User: The target is a Dabb family protein: MVRHIVAWDFREEYSDDEQKMYGDKIKRELENLKNLIEGIVSIEVLTKAMFSSDADILLDCIFEDEEAYKVYQSHPEHQRVATYVVRPRTCNRKCFDYYMD
The starting antibody Fv is: VH: EVQLVESGGGLIQPGGSLRLSCAASGLTLSDYAMSWVRQAPGKGLEWVSVIIANGGTYYADSVKGRFTISRDNSKNTLYLQMNSLRAEDTAVYYCARFKLDKDSWGQGTLVTVSS VL: DIQMTQSPSSLSASVGDRVTITCQASQDIIDNLNWYQQKPGKAPKLLIYDASILLTGVPSRFSGSGSGTDFTFTISSLQPEDIATYYCQQSYSVRLTFGQGTRLEIK

A model of the two together, with the target as the first chain:
């Protein structure tokens, strides 16, 4: 299995109300990819960051194997969510990819 | 201050080629999904093509195989190479940036395909 | 491609009237729908994104609602400056298709 973790901040121009609304949309759209893309073992988006967090939003995703992750990266549904939902609302993306045993 | 300025339109015969340019200022093109949208005289808006941030490209079926979207990041300029032009390609062509809270469209450039 | 069907194709109303335009998607797009206004001779302007969220500076008489496949755009009290063609656009696909447009005129 492969674990894919991504952290983002909301773009600074957004108000607290906008950030809450955008976080809810990001969470809903990313988590729904489990229903649209084969090979996702689990997917969770965390948007309720504590004051001690360095980032605003966390994606925690587990794929069946490295091939499933590669399919996900190029999948049209993932490209849509990344391009029209996540990227317009976020900045400072950091990605952490690990093999799991 | 975001500005998008299209150029390269004109009169061309069927079968001809044109390259449209969209010069951007106030934004970095590679950060955004950038689209070409056209509007035939008296008609509605038709999406033509998009280039997304990672460089992936997508086309409307009506132009696939004839048009190529591209960008030059060093010039911060979006292009539409249009080959094998047909009368039905006659339209005003707009470039547009996808952004939620602020709309960015150019003024459009007219392409007329006529013998 | 996701087909976007607007209704009506044209509409005439009086100042102060409530105006309603509908847009139907050929598949579930959740709330991934935008509304544009285009005045004659000008580029389109985004009014509403994510089905219901007004851009800053858009008058509060404009509103949007709906989810799934059925969406509604409303002008609560029509003003003379609202003469335009209105378009819906989906963003549920990388292929950003538009509705065919609704031309709005004042009686």
């Amino acid at each position: 299995m492969v674990r894919h973790i991504v952290a983002w901040d909301f773009r600074e121009e957004y108000s607290d109300d906008e950030q809450k609304m955008y976080g809810d949309k990001i969470k809903r759209e990313l988590e729904n990819l489990k229903n649209l893309i084969e090979g996702i073992v689990s997917i969770e988006v965390l948007t309720k960051a504590m004051f001690s967090s360095d980032a605003d939003i966390l994606l925690d995703c587990i794929f069946e194997d490295e091939e499933a992750y590669k399919v996900y990266q190029s999948h049209p549904e993932h490209q849509r969510v990344a391009t029209y939902v996540v990227r317009p609302r976020t900045c400072n993306r950091k990605c952490f990819d690990y093999y799991m045993d | 201050e975001v500005q998008l300025v299209e150029s390269g339109g004109g009169l061309i015969q069927p079968g001809g080629s044109l390259r449209l340019s969209c010069a951007a200022s106030g934004l970095t093109l590679s950060d955004y999904a950038m689209s070409w949208v056209r509007q035939a005289p008296g008609k509605g808006l038709e999406w033509v093509s998009v280039i997304i941030a990672n460089g992936g490209t997508y086309y409307a079926d009506s132009v696939k195989g004839r048009f190529t979207i591209s960008r030059d990041n060093s010039k911060n300029t979006l292009y539409l190479q249009m080959n094998s032009l047909r009368a039905e390609d006659t339209a005003v062509y707009y470039c547009a940036r996808f952004k939620l809270d602020k709309d960015s469209w150019g003024q459009g450039t007219l392409v007329t395909v006529s013998s | 491609d996701i087909q976007m069907t607007q209704s009506p194709s044209s509409l005439s109303a009086s100042v102060g009237d409530r105006v309603t335009i509908t847009c139907q998607a050929s598949q579930d797009i959740i709330d991934n729908l935008n509304w544009y206004q285009q005045k004659p001779g000008k580029a389109p302007k985004l009014l509403i994104y994510d089905a219901s969220i007004l851009l800053t500076g858009v008058p509060s008489r404009f509103s949007g609602s709906g989810s799934g496949t059925d969406f509604t755009f409303t002008i609560s009290s029509l003003q003379p400056e609202d003469i335009a063609t209105y378009y819906c656009q989906q963003s549920y696909s990388v292929r950003l298709t538009f509705g065919q447009g609704t031309r709005l005129e004042i009686k």

Advisor: Every structure and outcome here reflects a computed view of the interface, not an experiment. Numbering is sequential along each chain, with H: and L: marking heavy and light chain residues and no prefix for the target's.

User: What happens with H:D31R in CDR-H1 and L:L96M in CDR-L3?

Advisor: Predicted affinity falls sharply. H:D31 hydrogen-bonds to R87 through its backbone, and L:L96 rests against Y84. The variant has no reliable placement, so its contacts are unknown. An arginine near R87 may be repelled, but neither edit is tested alone.

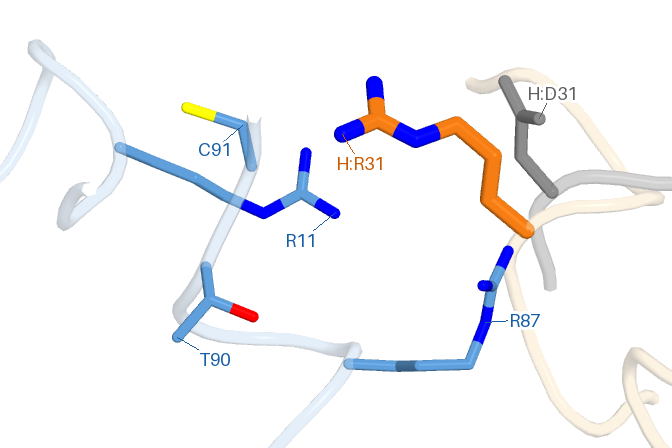
H:D31R is shown near R11 and R87, with the old side chain gray, the new one orange and target residues blue. Throughout, dashed lines are the polar contacts of just the one model drawn; some don't hold up in repeat predictions, and the text doesn't count them.

User: What about H:L100R in CDR-H3 with L:Y92I in CDR-L3?

Advisor: This variant ranks far worse than the start. H:L100 nestles among Y22, P88 and R89, while L:Y92 lies against R80 and bonds to it through the backbone. No dependable binding mode emerges afterward. Placing positive charge beside R89 could be costly, as could losing the aromatic ring.

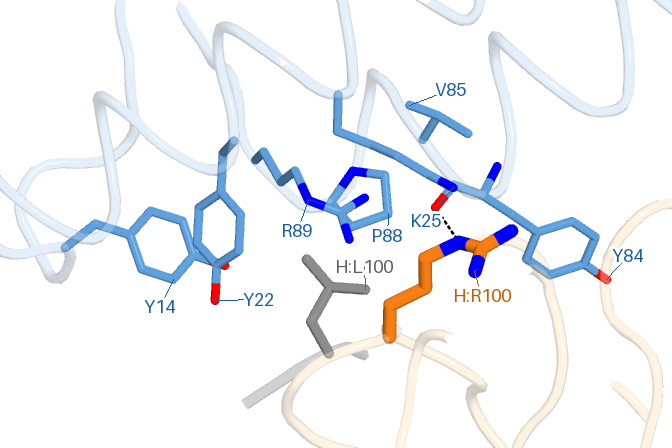
H:L100R is shown with Y22, Y84, P88 and R89.

User: And H:A53D in CDR-H2 with L:L96Y?

Advisor: The calculation strongly disfavors the pair. The original residues touch R87 and Y84 respectively, and their replacements cannot be placed with confidence. Burying an aspartate or crowding Y84 with another ring might be responsible.

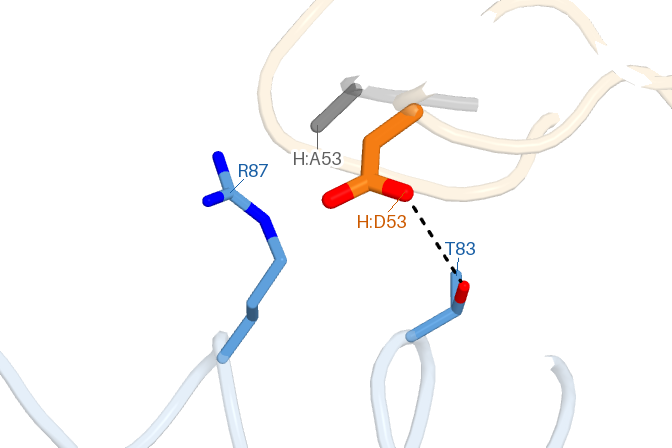
H:A53D appears beside T83 and R87.

User: How does H:F98Q in CDR-H3 fare alone?

Advisor: It ranks worse. Phenylalanine contacts Y84 and P88, whereas glutamine only grazes Y84, and H:L100 also loses Y22. A flexible polar side chain probably covers these rings less well. The start remains the working design.

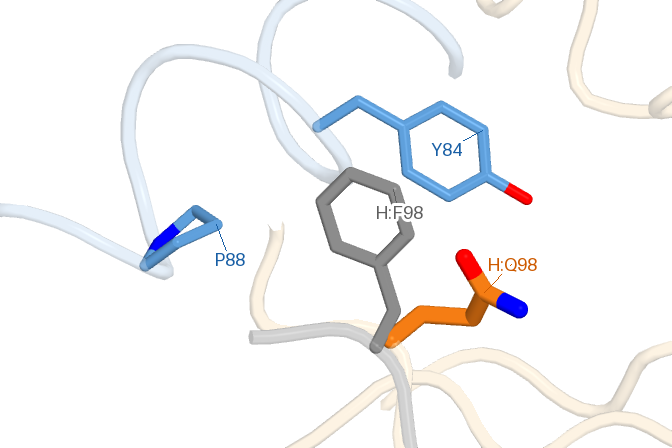
H:F98Q is drawn with Y84 and P88.

User: What does L:V94I in CDR-L3 do?

Advisor: Predicted affinity rises, and this becomes the working design. Isoleucine keeps valine's packing and backbone hydrogen bond with Y84, while trading contact with Q79 for T83. Its extra carbon may fit this helical surface more snugly without giving up the branched shape.

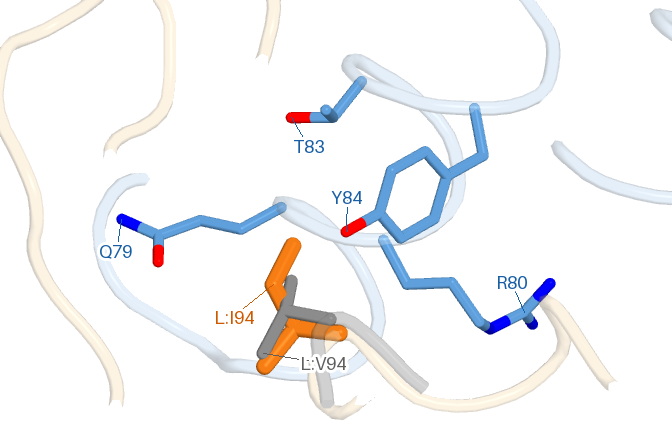
L:V94I is shown with Q79, R80, T83 and Y84.

User: What about H:A33L in CDR-H1?

Advisor: It is expected to be a much weaker binder than the working design. Alanine just brushes T83 and Y84, and with leucine the complex has no trustworthy arrangement. That suggests little room for a larger side chain.

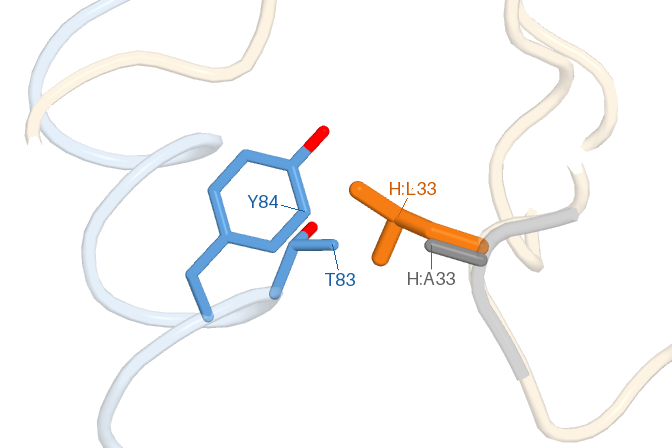
H:A33L is overlaid on the earlier design's pose, beside T83 and Y84.

User: And H:L100S?

Advisor: The modelled interface deteriorates greatly. Serine hydrogen-bonds to R89 but gives up leucine's packing against Y22, P88 and R89, and H:F98 loses Y84 and P88. New contacts from H:K99 to P88 and H:D101 to Y14 do not compensate. This spot appears to need nonpolar bulk.

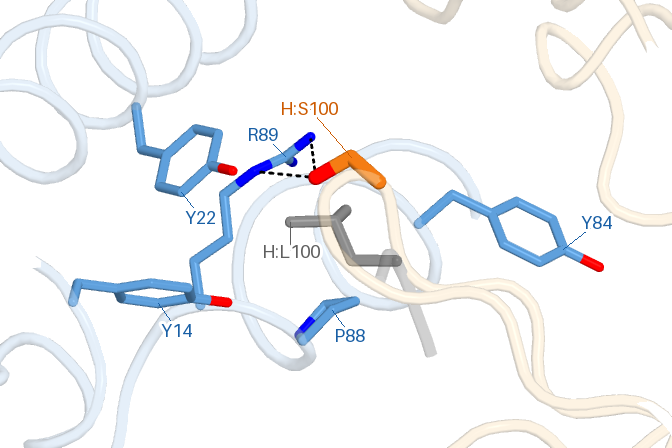
H:L100S appears among Y14, Y22, Y84, P88 and R89.

User: How about H:I52V in CDR-H2 with L:D31F in CDR-L1?

Advisor: The pair ranks far worse. H:I52 leans on T83, and L:D31 forms salt bridges with K25 and R28, despite nearby E29. The variant's placement is uncertain. Phenylalanine cannot form salt bridges, a plausible cost, though the shorter valine may contribute.

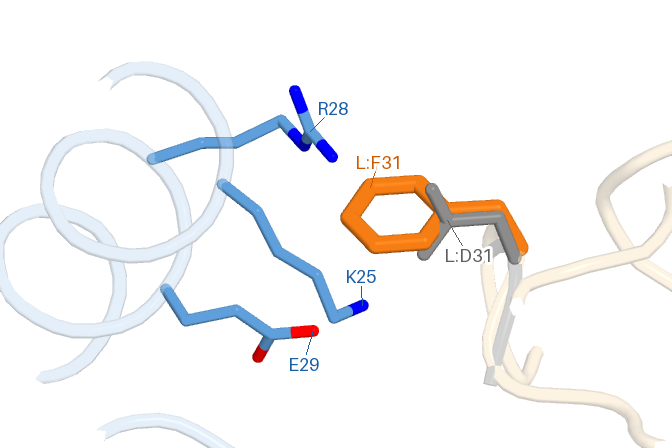
L:D31F is superimposed on the earlier design's pose, near K25, R28 and E29.

User: What follows from L:N32S in CDR-L1?

Advisor: Predicted affinity drops steeply. Asparagine hydrogen-bonds to both K25 and E29, as suits an amide that can accept and donate. Serine scarcely reaches either, and L:S91 loses contact with Y84. The hydroxyl is probably too short to bridge the two charges.

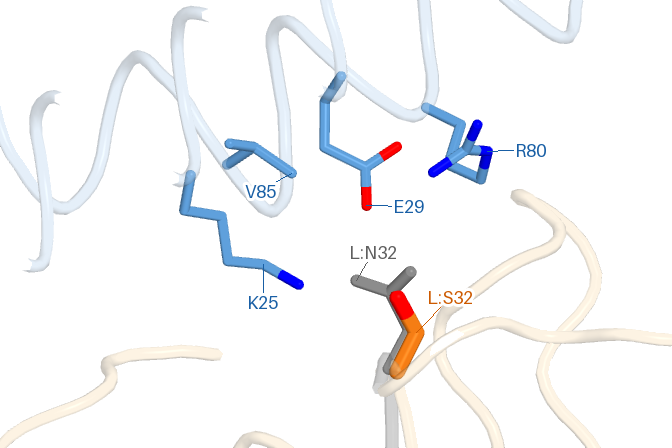
L:N32S is drawn with K25, E29, R80 and V85.

User: What about H:F98M with L:Y92W?

Advisor: The calculation disfavors this variant. Methionine loses P88 and only skims Y84, while tryptophan retains the R80 contacts and adds L36 of the target. H:K99 shifts to P88, H:K102 takes over its salt bridge with E13, and H:L100 loses Y22. The resemblance to H:F98Q points toward the missing phenyl ring, but tryptophan's own effect is unresolved.

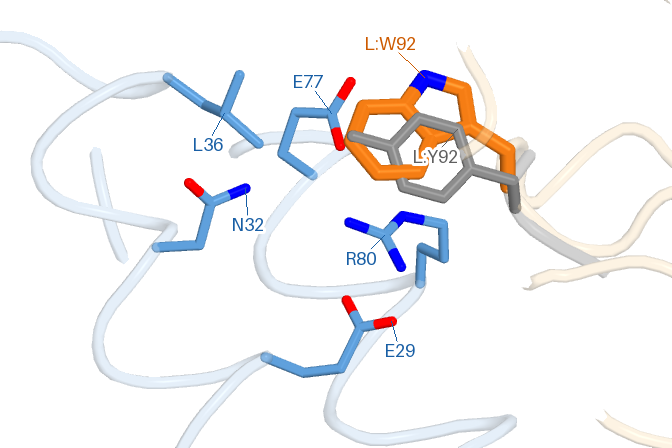
L:Y92W is shown with target residues including L36 and R80.

User: And H:I52L with H:K99D in CDR-H3?

Advisor: The modelled interface improves, so both edits join L:V94I in the working design. H:L52 contacts Q79 instead of T83, and H:Y58 also meets Q79. H:D99 replaces the lysine's salt bridge to E13 with one to R11 and touches P88. H:K102 pairs with E13, although it sits near the like charge of R11.

These gains seemingly outweigh lost packing from H:A53 to R87 and from H:F98 to Y84 and P88. Neither edit can be credited separately.

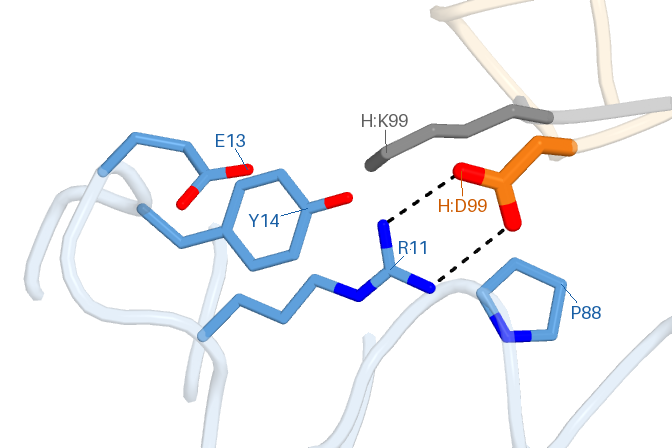
H:K99D appears with R11, E13, Y14 and P88.

User: What does H:G56S in CDR-H2 do?

Advisor: The ranking is essentially unchanged, and the working design keeps glycine. Serine adds a hydrogen bond to Q79 where glycine has no consistent contact, while framework residue L:Y49 loses its packing against Y22. The two effects may cancel.

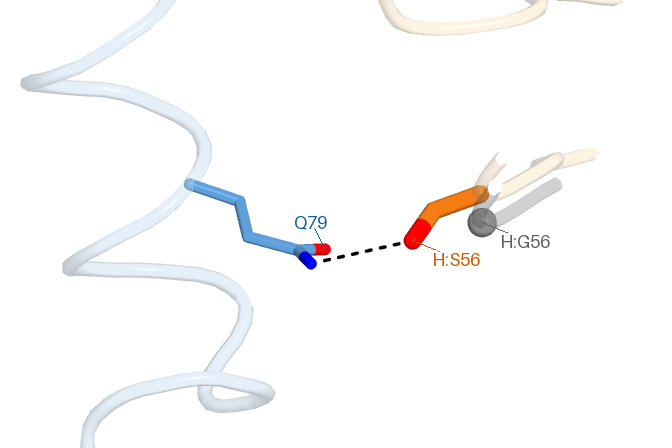
H:G56S is drawn beside Q79.

User: How about H:L52Q with L:N32E?

Advisor: A far weaker binder is expected. The working design uses these positions to contact Q79 and to bond with K25 and E29, and the variant settles into no convincing pose. Glutamate lacks the amide's donor and may repel E29, though H:L52Q could also matter.

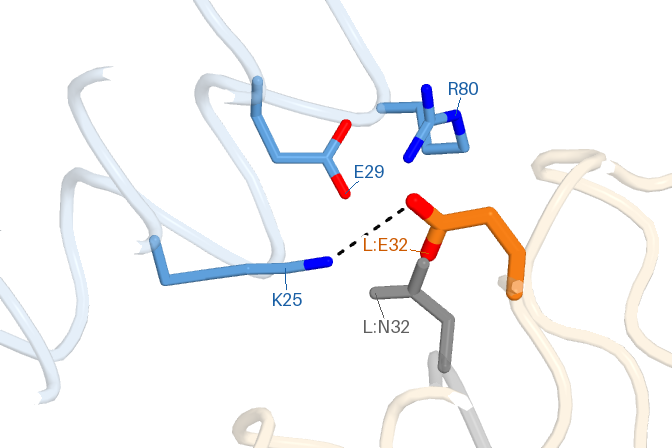
L:N32E is shown near K25, E29 and R80.

User: And H:A53V with L:S91N in CDR-L3?

Advisor: The calculation favors the pair, and both enter the working design. Valine sits against R87, which alanine now hardly reaches, while L:N91 contacts Y84 as serine does. Added nonpolar contact along the arginine is a plausible reason, but the edits are not separated.

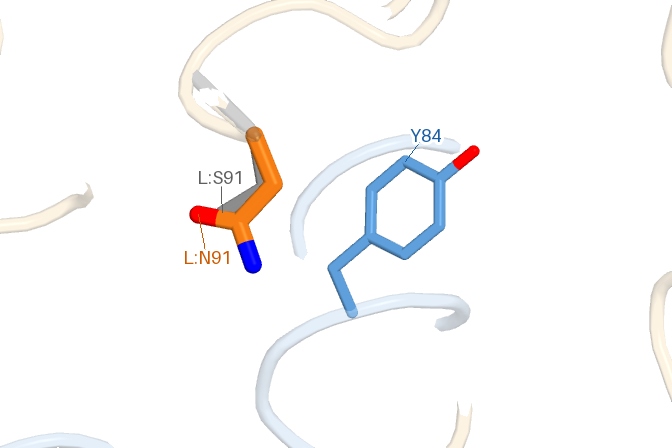
L:S91N appears beside Y84.

User: What about L:N32Y?

Advisor: Predicted affinity falls. Tyrosine lies against K25, E29 and V85 and keeps a hydrogen bond to E29, but the bond to K25 disappears, as does L:D50's packing there. As with serine, the loss of asparagine's two-way bonding may explain the result.

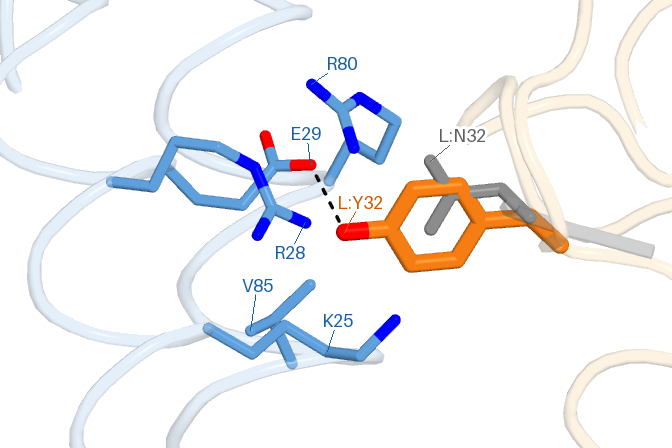
L:N32Y is drawn with K25, E29 and V85.

User: And H:L100W with H:D101I, both in CDR-H3?

Advisor: This variant ranks worse. Tryptophan contacts Y84 instead of leucine's Y22, P88 and R89. Isoleucine exchanges aspartate's hydrogen bond to Y14 for packing against Y14, Y22 and R89. H:D99 loses its R11 salt bridge, and H:K102 no longer presses against E13 or sits near R11. The added bulk may rearrange the loop.

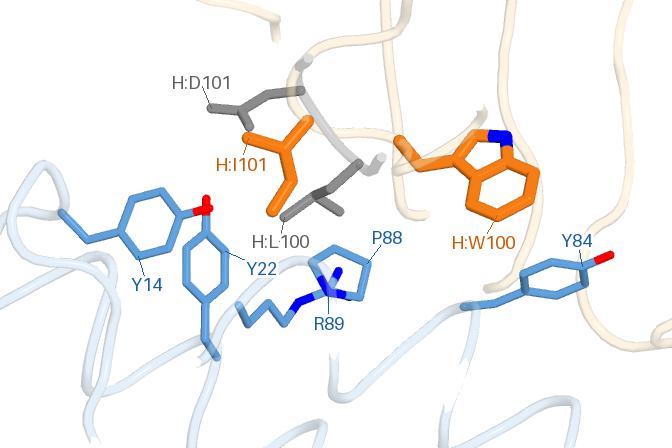
H:L100W and H:D101I are shown with Y14, Y22, Y84, P88 and R89.

User: Which design comes out best overall?

Advisor: The working design with H:I52L, H:A53V, H:K99D, L:S91N and L:V94I, which ranks far better than the start and has a confidently modelled interface.

Its sequence is: VH: EVQLVESGGGLIQPGGSLRLSCAASGLTLSDYAMSWVRQAPGKGLEWVSVILVNGGTYYADSVKGRFTISRDNSKNTLYLQMNSLRAEDTAVYYCARFDLDKDSWGQGTLVTVSS VL: DIQMTQSPSSLSASVGDRVTITCQASQDIIDNLNWYQQKPGKAPKLLIYDASILLTGVPSRFSGSGSGTDFTFTISSLQPEDIATYYCQQNYSIRLTFGQGTRLEIK

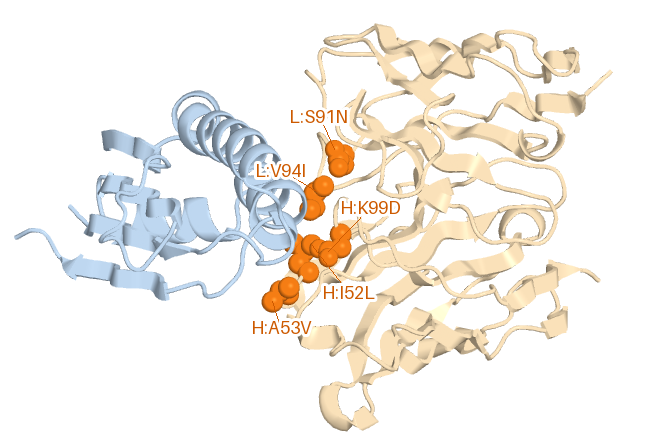
The final complex shows the target in pale blue and the binder in pale orange, with side chains that differ from the start as orange spheres.

User: What does this target want from a binder?

Advisor: The predictions favor moderately sized aliphatic side chains against its helices: H:L100 at Y22, P88 and R89, and L:I94 at R80, T83 and Y84, flanked by L:N91, L:Y92 and L:L96. H:L52 at Q79 and H:V53 at R87 fit this pattern, though their support comes from paired edits.

They also favor matched polar partners: the L:N32 amide between K25 and E29, acidic L:D31 and L:D50 by K25, H:D99 by R11, and basic H:K102 by E13.

They disfavor a small polar residue at H:100, leucine's bulk at H:33, and the tested replacements of L:N32. Replacing H:F98 also fares poorly where tested, although its packing is absent from the final interface. Extra contacts do not reliably raise predicted affinity when they displace well-matched ones.